Student: The target is a PD(D/E)XK endonuclease domain-containing protein from Actinomycetota.

Target sequence: MGPRQQGDIGEVSAIEWFTHRGQTVFVPITHSPDVDLIVLADGVPLRVQVKTSTQIVDGRHVVTVCTRGGNQSWNRITSRFDPTRCDLLFVLVGTGRRWCIPASRVGGATSIVVSADKYAEFEIDPGRPFAAASGA

Starting nanobody, numbered sequentially: EVQLVESGGGLVQAGGSLRLSCAASGSNLIVLSSRWYRQAPGKQRELVASIRANGRIKYVDSVKGRFTISRDNAENTLYLQMNSLKPEDTAVYYCWDKYLLVEPPEYWGQGTQVTVSS

Backbone model:
Amino acid sequence: MGPRQQGDIGEVSAIEWFTHRGQTVFVPITHSPDVDLIVLADGVPLRVQVKTSTQIVDGRHVVTVCTRGGNQSWNRITSRFDPTRCDLLFVLVGTGRRWCIPASRVGGATSIVVSADKYAEFEIDPGRPFAAASGA
Amino acid sequence: EVQLVESGGGLVQAGGSLRLSCAASGSNLIVLSSRWYRQAPGKQRELVASIRANGRIKYVDSVKGRFTISRDNAENTLYLQMNSLKPEDTAVYYCWDKYLLVEPPEYWGQGTQVTVSS
Repeated sequence: MGPRQQGDIGEVSAIEWFTHRGQTVFVPITHSPDVDLIVLADGVPLRVQVKTSTQIVDGRHVVTVCTRGGNQSWNRITSRFDPTRCDLLFVLVGTGRRWCIPASRVGGATSIVVSADKYAEFEIDPGRPFAAASGA
Repeated sequence: EVQLVESGGGLVQAGGSLRLSCAASGSNLIVLSSRWYRQAPGKQRELVASIRANGRIKYVDSVKGRFTISRDNAENTLYLQMNSLKPEDTAVYYCWDKYLLVEPPEYWGQGTQVTVSS
């Protein structure tokens, strides 16, 4: 599965989750680098960034949240997650577990252990697994 | 502002059943956790049951197997099905919700009386 399809699976998972809860979901017609969705919550538009990950470190799910350039050039700058550029971070991992995390709780990180206790209150119902799990 | 309103309380004989509902006012709310609490006269408020956004459910031991918590997120309604009621279940029952990106994030209902006669 390529990175593009993996990202699409994450966005569809988020659309599914918000839609099932009765939220109105808007997707950008034009390219949007920091916001994959906008959802209305009690009349307020919330900017949602979606991330997917298959990375496991020491049995824990890790997701890269920093911004990197589209090129693999030598001068690519890794930008820390900027919590002022979105309201929610939606995470889907290969096993289907999902989180909906306030951007402010992520801070200026480059990656997070999304399965850590710090984010446990933001775990939501699982979506569909998308990675072949060894030993599943 | 979010308001929670409980309903479904009342007088019931021991062994009977009641279904409590807790409806939230407001649209497009994202609920992280919901709980039922109860407070008997002269006692402190105690947790009865909780349900988290990931589906994890917990009960206090005294109600396990008799009470069932559930939530309809599309209707913003929390339920407590109470079966095999006992006089010691007599209390005011309160619902509690915690919301994502709402300030303050936690809200209480006004309470509904449940009275179980022997």

Tutor: Every structure and binding outcome here is predicted; nothing is measured.

Student: What does N28Y do in the binder's CDR1?

Tutor: N28 makes a backbone hydrogen bond to target Q23. The change is predicted to be neutral, so the starting design remains the incumbent. Tyrosine rests against Q23 instead, apparently an even trade.

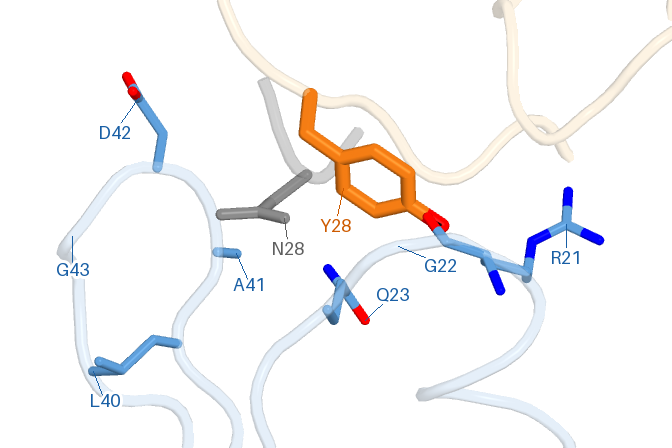
N28Y near target Q23 and D42, with the old side chain gray, the new one orange and target residues blue. Each close-up shows one of several predicted models, with close polar atoms joined by dashes; the discussion ignores those that don't recur across predictions.

Student: And I30L, where the isoleucine touches target W17?

Tutor: Computed binding is about level, and I30 stays. Leucine reaches target W17, F18, R21 and Q23, so touching more residues need not bring a gain.

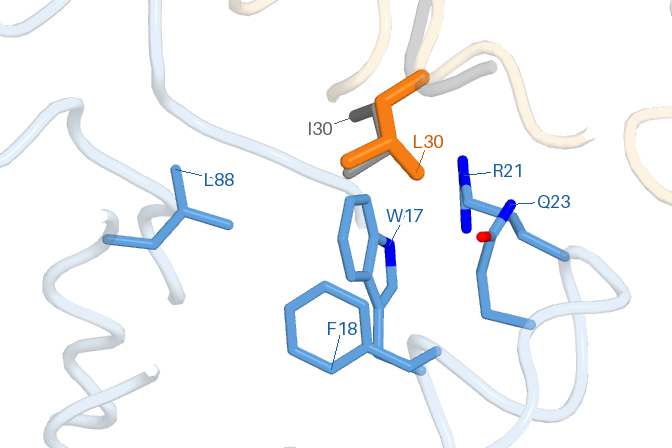
I30L beside target W17, F18, R21 and Q23.

Student: What about L29K?

Tutor: L29 only grazes target R21 and Q23. Computed binding goes up, making this candidate the incumbent. Lysine lies against target D42 and forms a salt bridge, probably a better use of a position near an acid. Binder V31 also gains a backbone hydrogen bond to target R21, while binder L100 loses target C100.

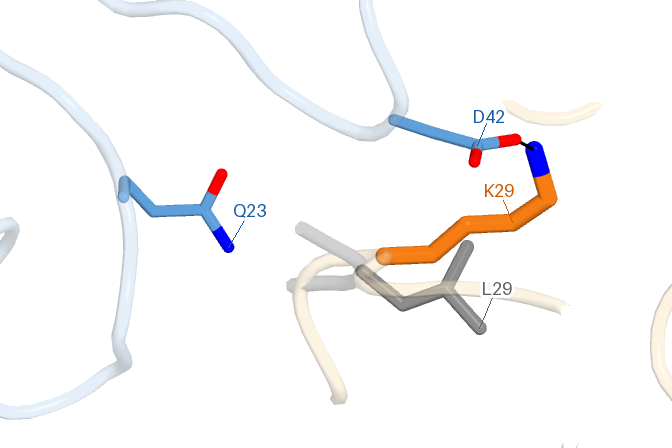
L29K with target Q23 and D42.

Student: How does N54G fare in CDR2?

Tutor: N54 contacts target E123 and I124, with a backbone hydrogen bond to E123. Predicted affinity is much lower. Glycine keeps that bond but loses the packing; binder A53 loses target I124 and D125, and binder V31 its new bond. The asparagine may help seat the whole loop.

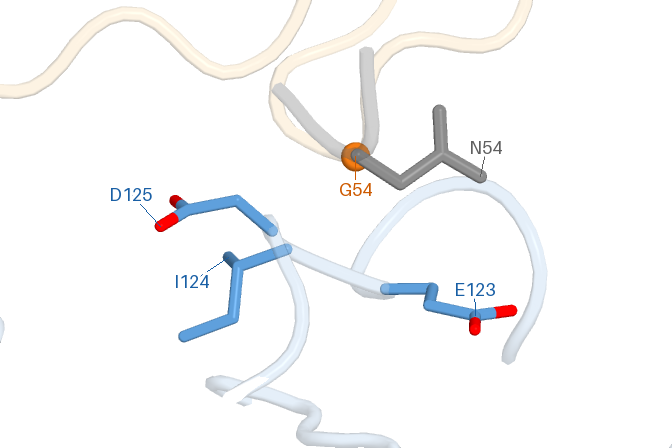
N54G alongside target E123, I124 and D125.

Student: What happens with nearby R52Q?

Tutor: R52 merely brushes target A120 and E121, yet computed binding goes down sharply. No reliable bound arrangement emerges, and those sparse contacts do not explain why.

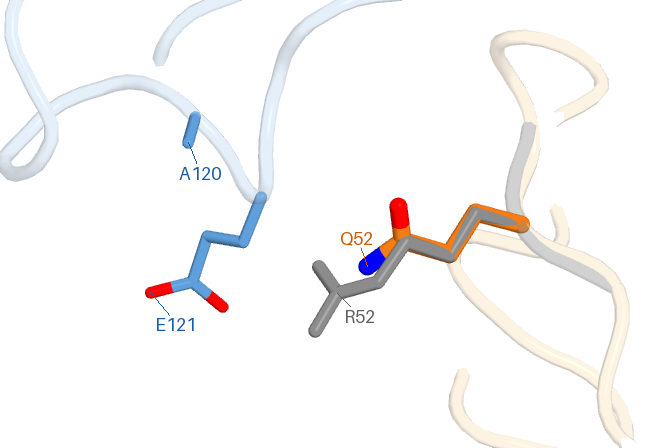
R52Q overlaid on the earlier pose, near target A120 and E121.

Student: And L100G in CDR3?

Tutor: L100 nestles against target L88, P102 and F122. The predicted effect is strongly negative, and the binder cannot be placed with confidence. Glycine presumably removes a hydrophobic anchor and loosens the loop.

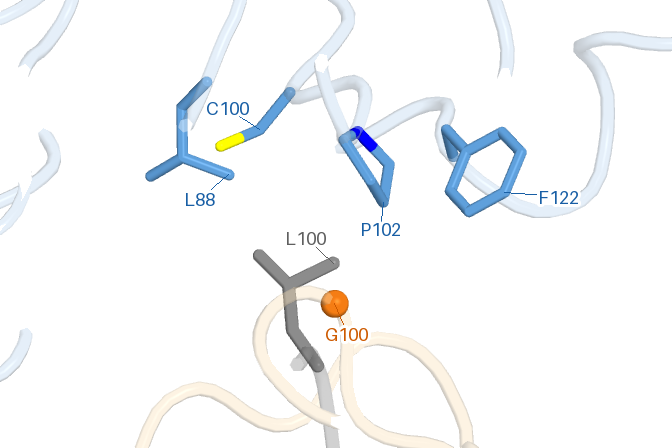
L100G with target L88, C100, P102 and F122.

Student: Suppose L32I and P105K come together?

Tutor: L32 in CDR1 touches target F122, while P105 in CDR3 has no lasting contact. The pair is superior by the score, and both are carried forward. I32 keeps F122, and K105 finds no steady partner. Binder K29 gains a backbone hydrogen bond to target Q23, and binder I30 reaches target Q23 and A41, though binder L101 leaves target L46, L88 and P102. CDR1 may sit better, but neither change can be credited alone.

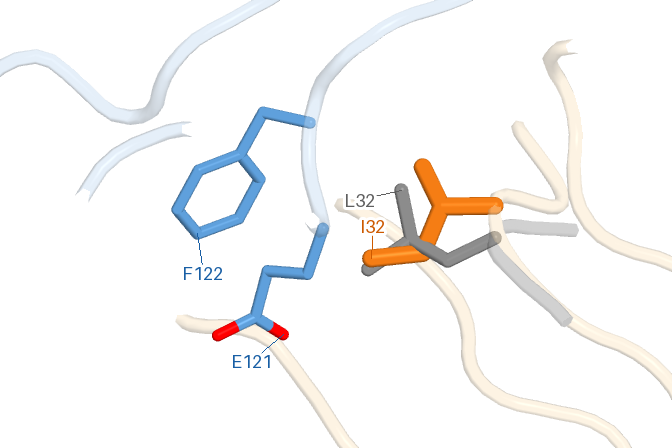
L32I next to target E121 and F122.

Student: What if that position then takes I32A?

Tutor: I32 leans on target F122. This candidate is far inferior by the score. Alanine makes no stable contact, and binder N73, L100 and E103 lose target R21, L88 and R105, respectively. A methyl group is probably too short to reach the aromatic ring.

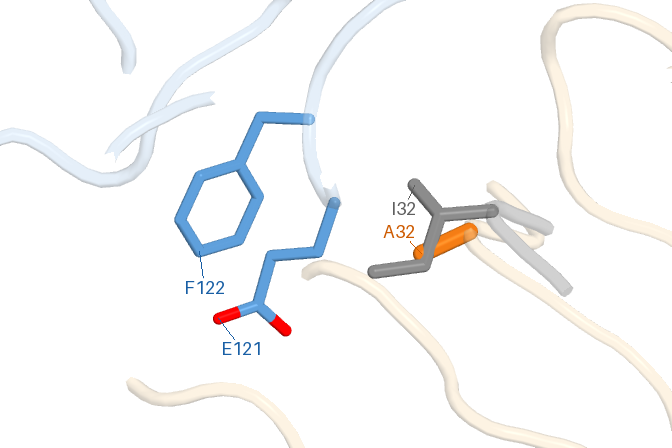
I32A next to target E121 and F122.

Student: How about V102P in CDR3?

Tutor: Binder V102 skims target L46, D87, P102 and S104. Predicted affinity is higher, and the change joins the incumbent. Proline settles against target D87 and L88, its ring perhaps fixing the loop in a shape that fits there.

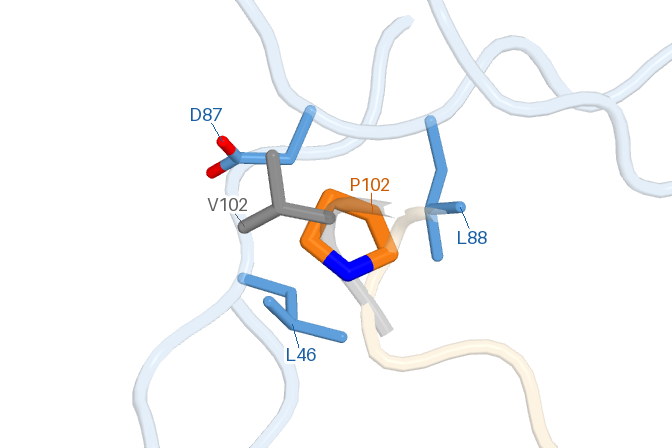
V102P with target L46, D87 and L88.

Student: What does N54R do to the contacts with target E123 and I124?

Tutor: It is predicted to be strongly deleterious, leaving no dependable model of the complex. Arginine might seem suited to the acidic E123, but together with N54G this suggests a need for a compact side chain that can still pack.

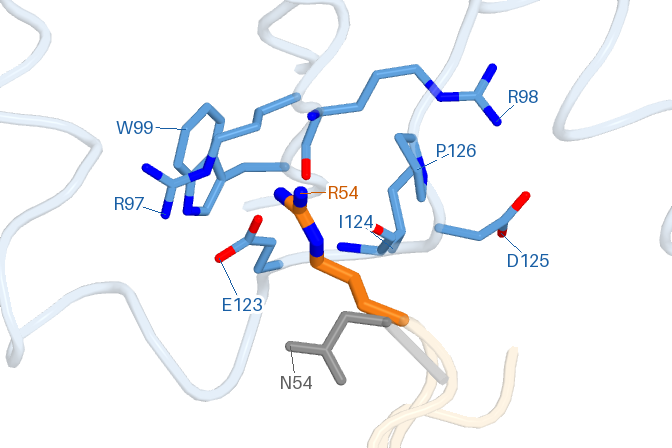
N54R superimposed on the earlier pose, near target E123, I124 and D125.

Student: And N28R with A53H?

Tutor: In the incumbent, N28 touches target G22 and hydrogen-bonds to the backbones of G22 and D42. A53 touches target I124 and bonds backbone to backbone with D125. Computed binding goes down steeply, with no trustworthy placement. Larger side chains may crowd these close approaches, though either change could be responsible.

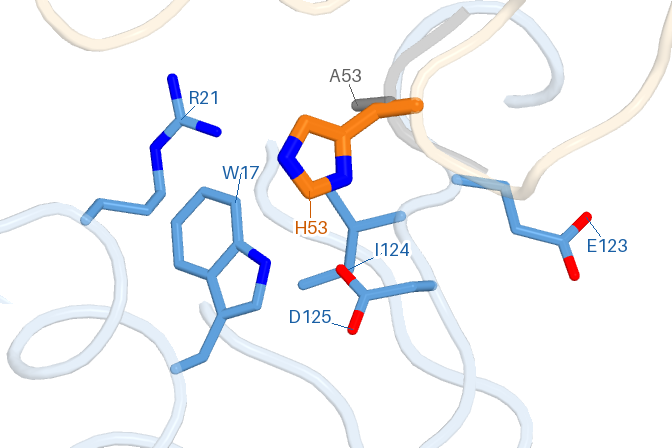
A53H among target W17, R21, I124 and D125.

Student: What comes of P104S in CDR3?

Tutor: Binder P104 sits against target R105 and F122. The predicted effect is negative. Serine hydrogen-bonds to target E121 instead. Binder N28 gains bonds to target Q23 and D42 but stops packing against G22, binder S27 loses its bond to D42, and binder P102 loses target D87. The new polar bonds seemingly cannot replace proline's fit.

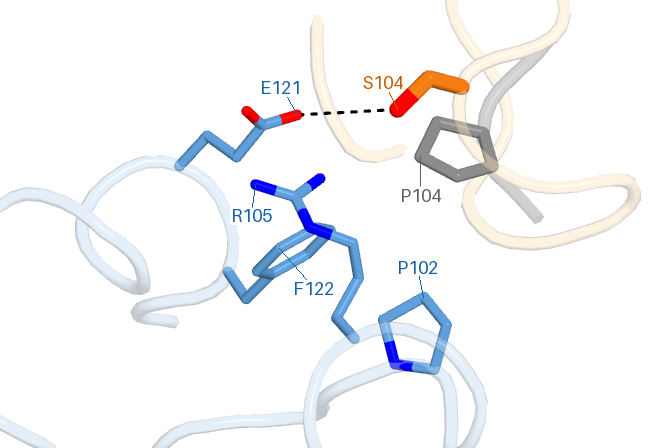
P104S with target R105, E121 and F122.

Student: What about S27A plus E103G?

Tutor: S27 in CDR1 contacts target D42, including a backbone hydrogen bond. E103 in CDR3 hydrogen-bonds to target S104 and forms a salt bridge with R105. Predicted affinity is far lower. A27 keeps only the packing, and G103 has no steady partner. Binder L101 regains target L46 and L88, but binder N28 and P102 lose their packing. The missing salt bridge is a plausible cause, though neither change is tested alone.

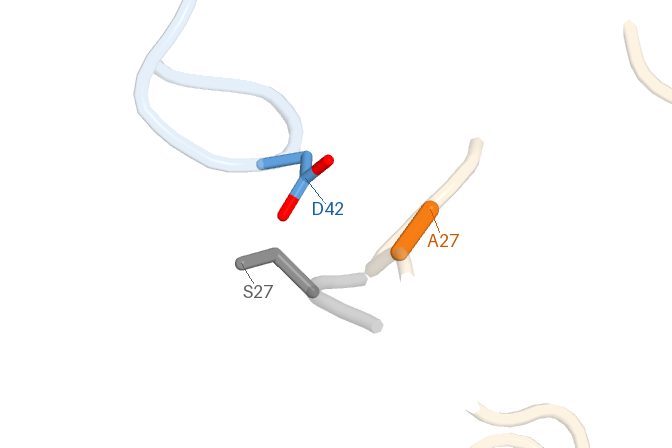
S27A by target D42, with the old binder laid onto the new pose.

Student: And P104Y, at the proline facing target R105 and F122?

Tutor: The candidate is markedly inferior by the score. Tyrosine contacts target P102 and F122 and hydrogen-bonds to R105 and E121. Binder I30 and L101 gain contacts too, but binder S27 loses its bond to target D42, and binder N28 its hold on target G22. As with serine, losing proline's rigidity may shift the binder and disturb CDR1.

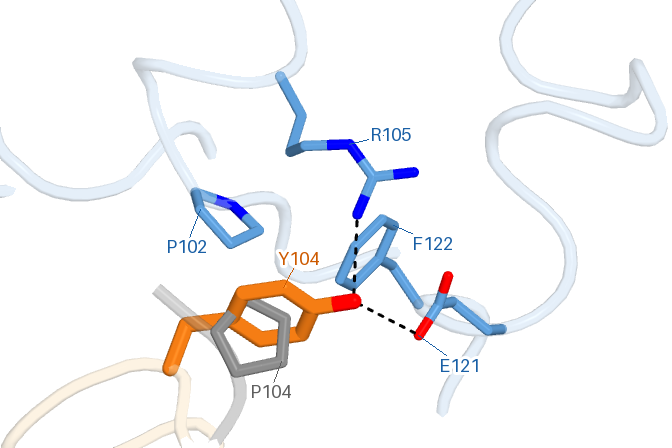
P104Y with target P102, R105, E121 and F122.

Student: How does V31P fare in CDR1?

Tutor: V31 makes a backbone hydrogen bond to target R21. Computed binding goes down. Proline has no persistent contact, possibly because it lacks the amide hydrogen to donate such a bond.

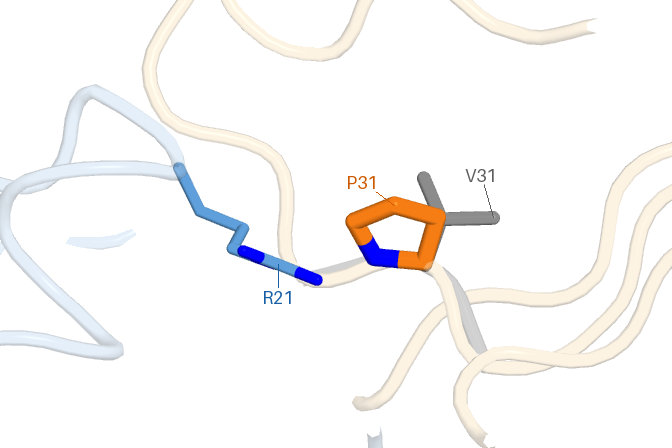
V31P beside target R21.

Student: What does I32A do in the present incumbent?

Tutor: I32 still meets target F122, and the predicted effect is again strongly negative. This time the binder finds no convincing placement, which supports a need for hydrophobic bulk here.

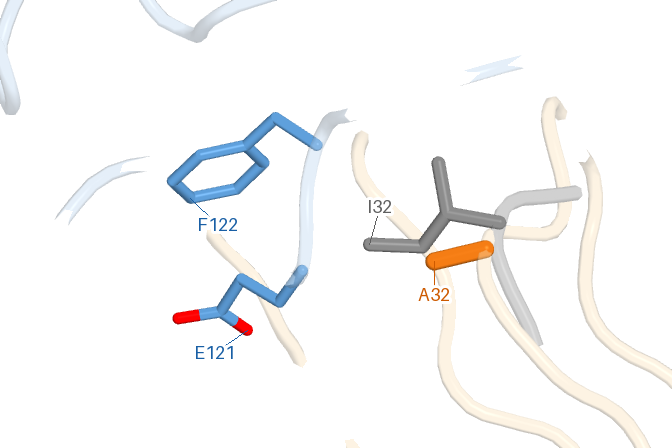
I32A near target E121 and F122.

Student: And N28Y combined with I32P?

Tutor: N28 engages target G22 and D42, and I32 target F122. The pair is predicted to be highly deleterious, and the complex is left uncertain. Proline is the likelier cause, since position 32 is sensitive and N28Y alone is neutral, albeit in the starting design, where N28 has different contacts.

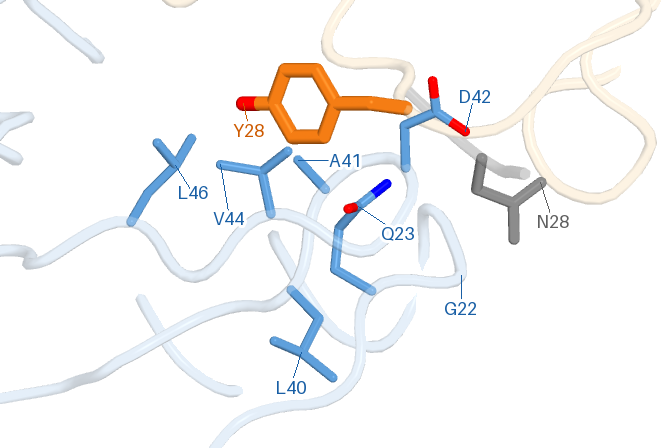
N28Y placed on the earlier pose, near target G22, Q23 and D42.

Student: Which design is best overall?

Tutor: The one carrying L29K, L32I, V102P and P105K. It is far superior to the start by the score, with a confidently predicted interface.

Its sequence: EVQLVESGGGLVQAGGSLRLSCAASGSNKIVISSRWYRQAPGKQRELVASIRANGRIKYVDSVKGRFTISRDNAENTLYLQMNSLKPEDTAVYYCWDKYLLPEPKEYWGQGTQVTVSS

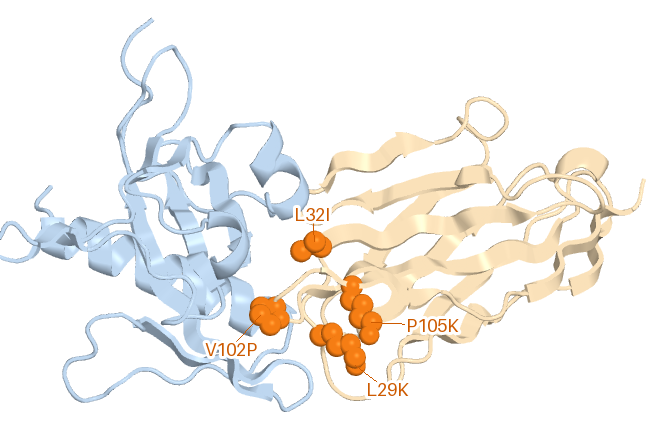
The final complex, with the target pale blue, the binder pale orange and side chains differing from the start as orange spheres.

Student: So what does this target want from a binder?

Tutor: The predictions favor a hydrophobic center around target F122: isoleucine or leucine at binder position 32, leucine at 100 and proline at 104, with another proline at 102 against target D87 and L88. Around it they favor complementary charges, with binder K29 facing target D42 and, less directly supported, binder E103 facing target R105 and binder K98 facing target E121.

They also favor keeping the backbone hydrogen bonds of binder S27, N28 and V31, and compact A53 and N54 against target E123 to D125. Binder R52 is worth retaining despite its faint contacts. They disfavor shrinking the hydrophobic anchors, glycine or arginine at 54, proline at 31, and trading proline 104 for serine or tyrosine, even when new hydrogen bonds appear.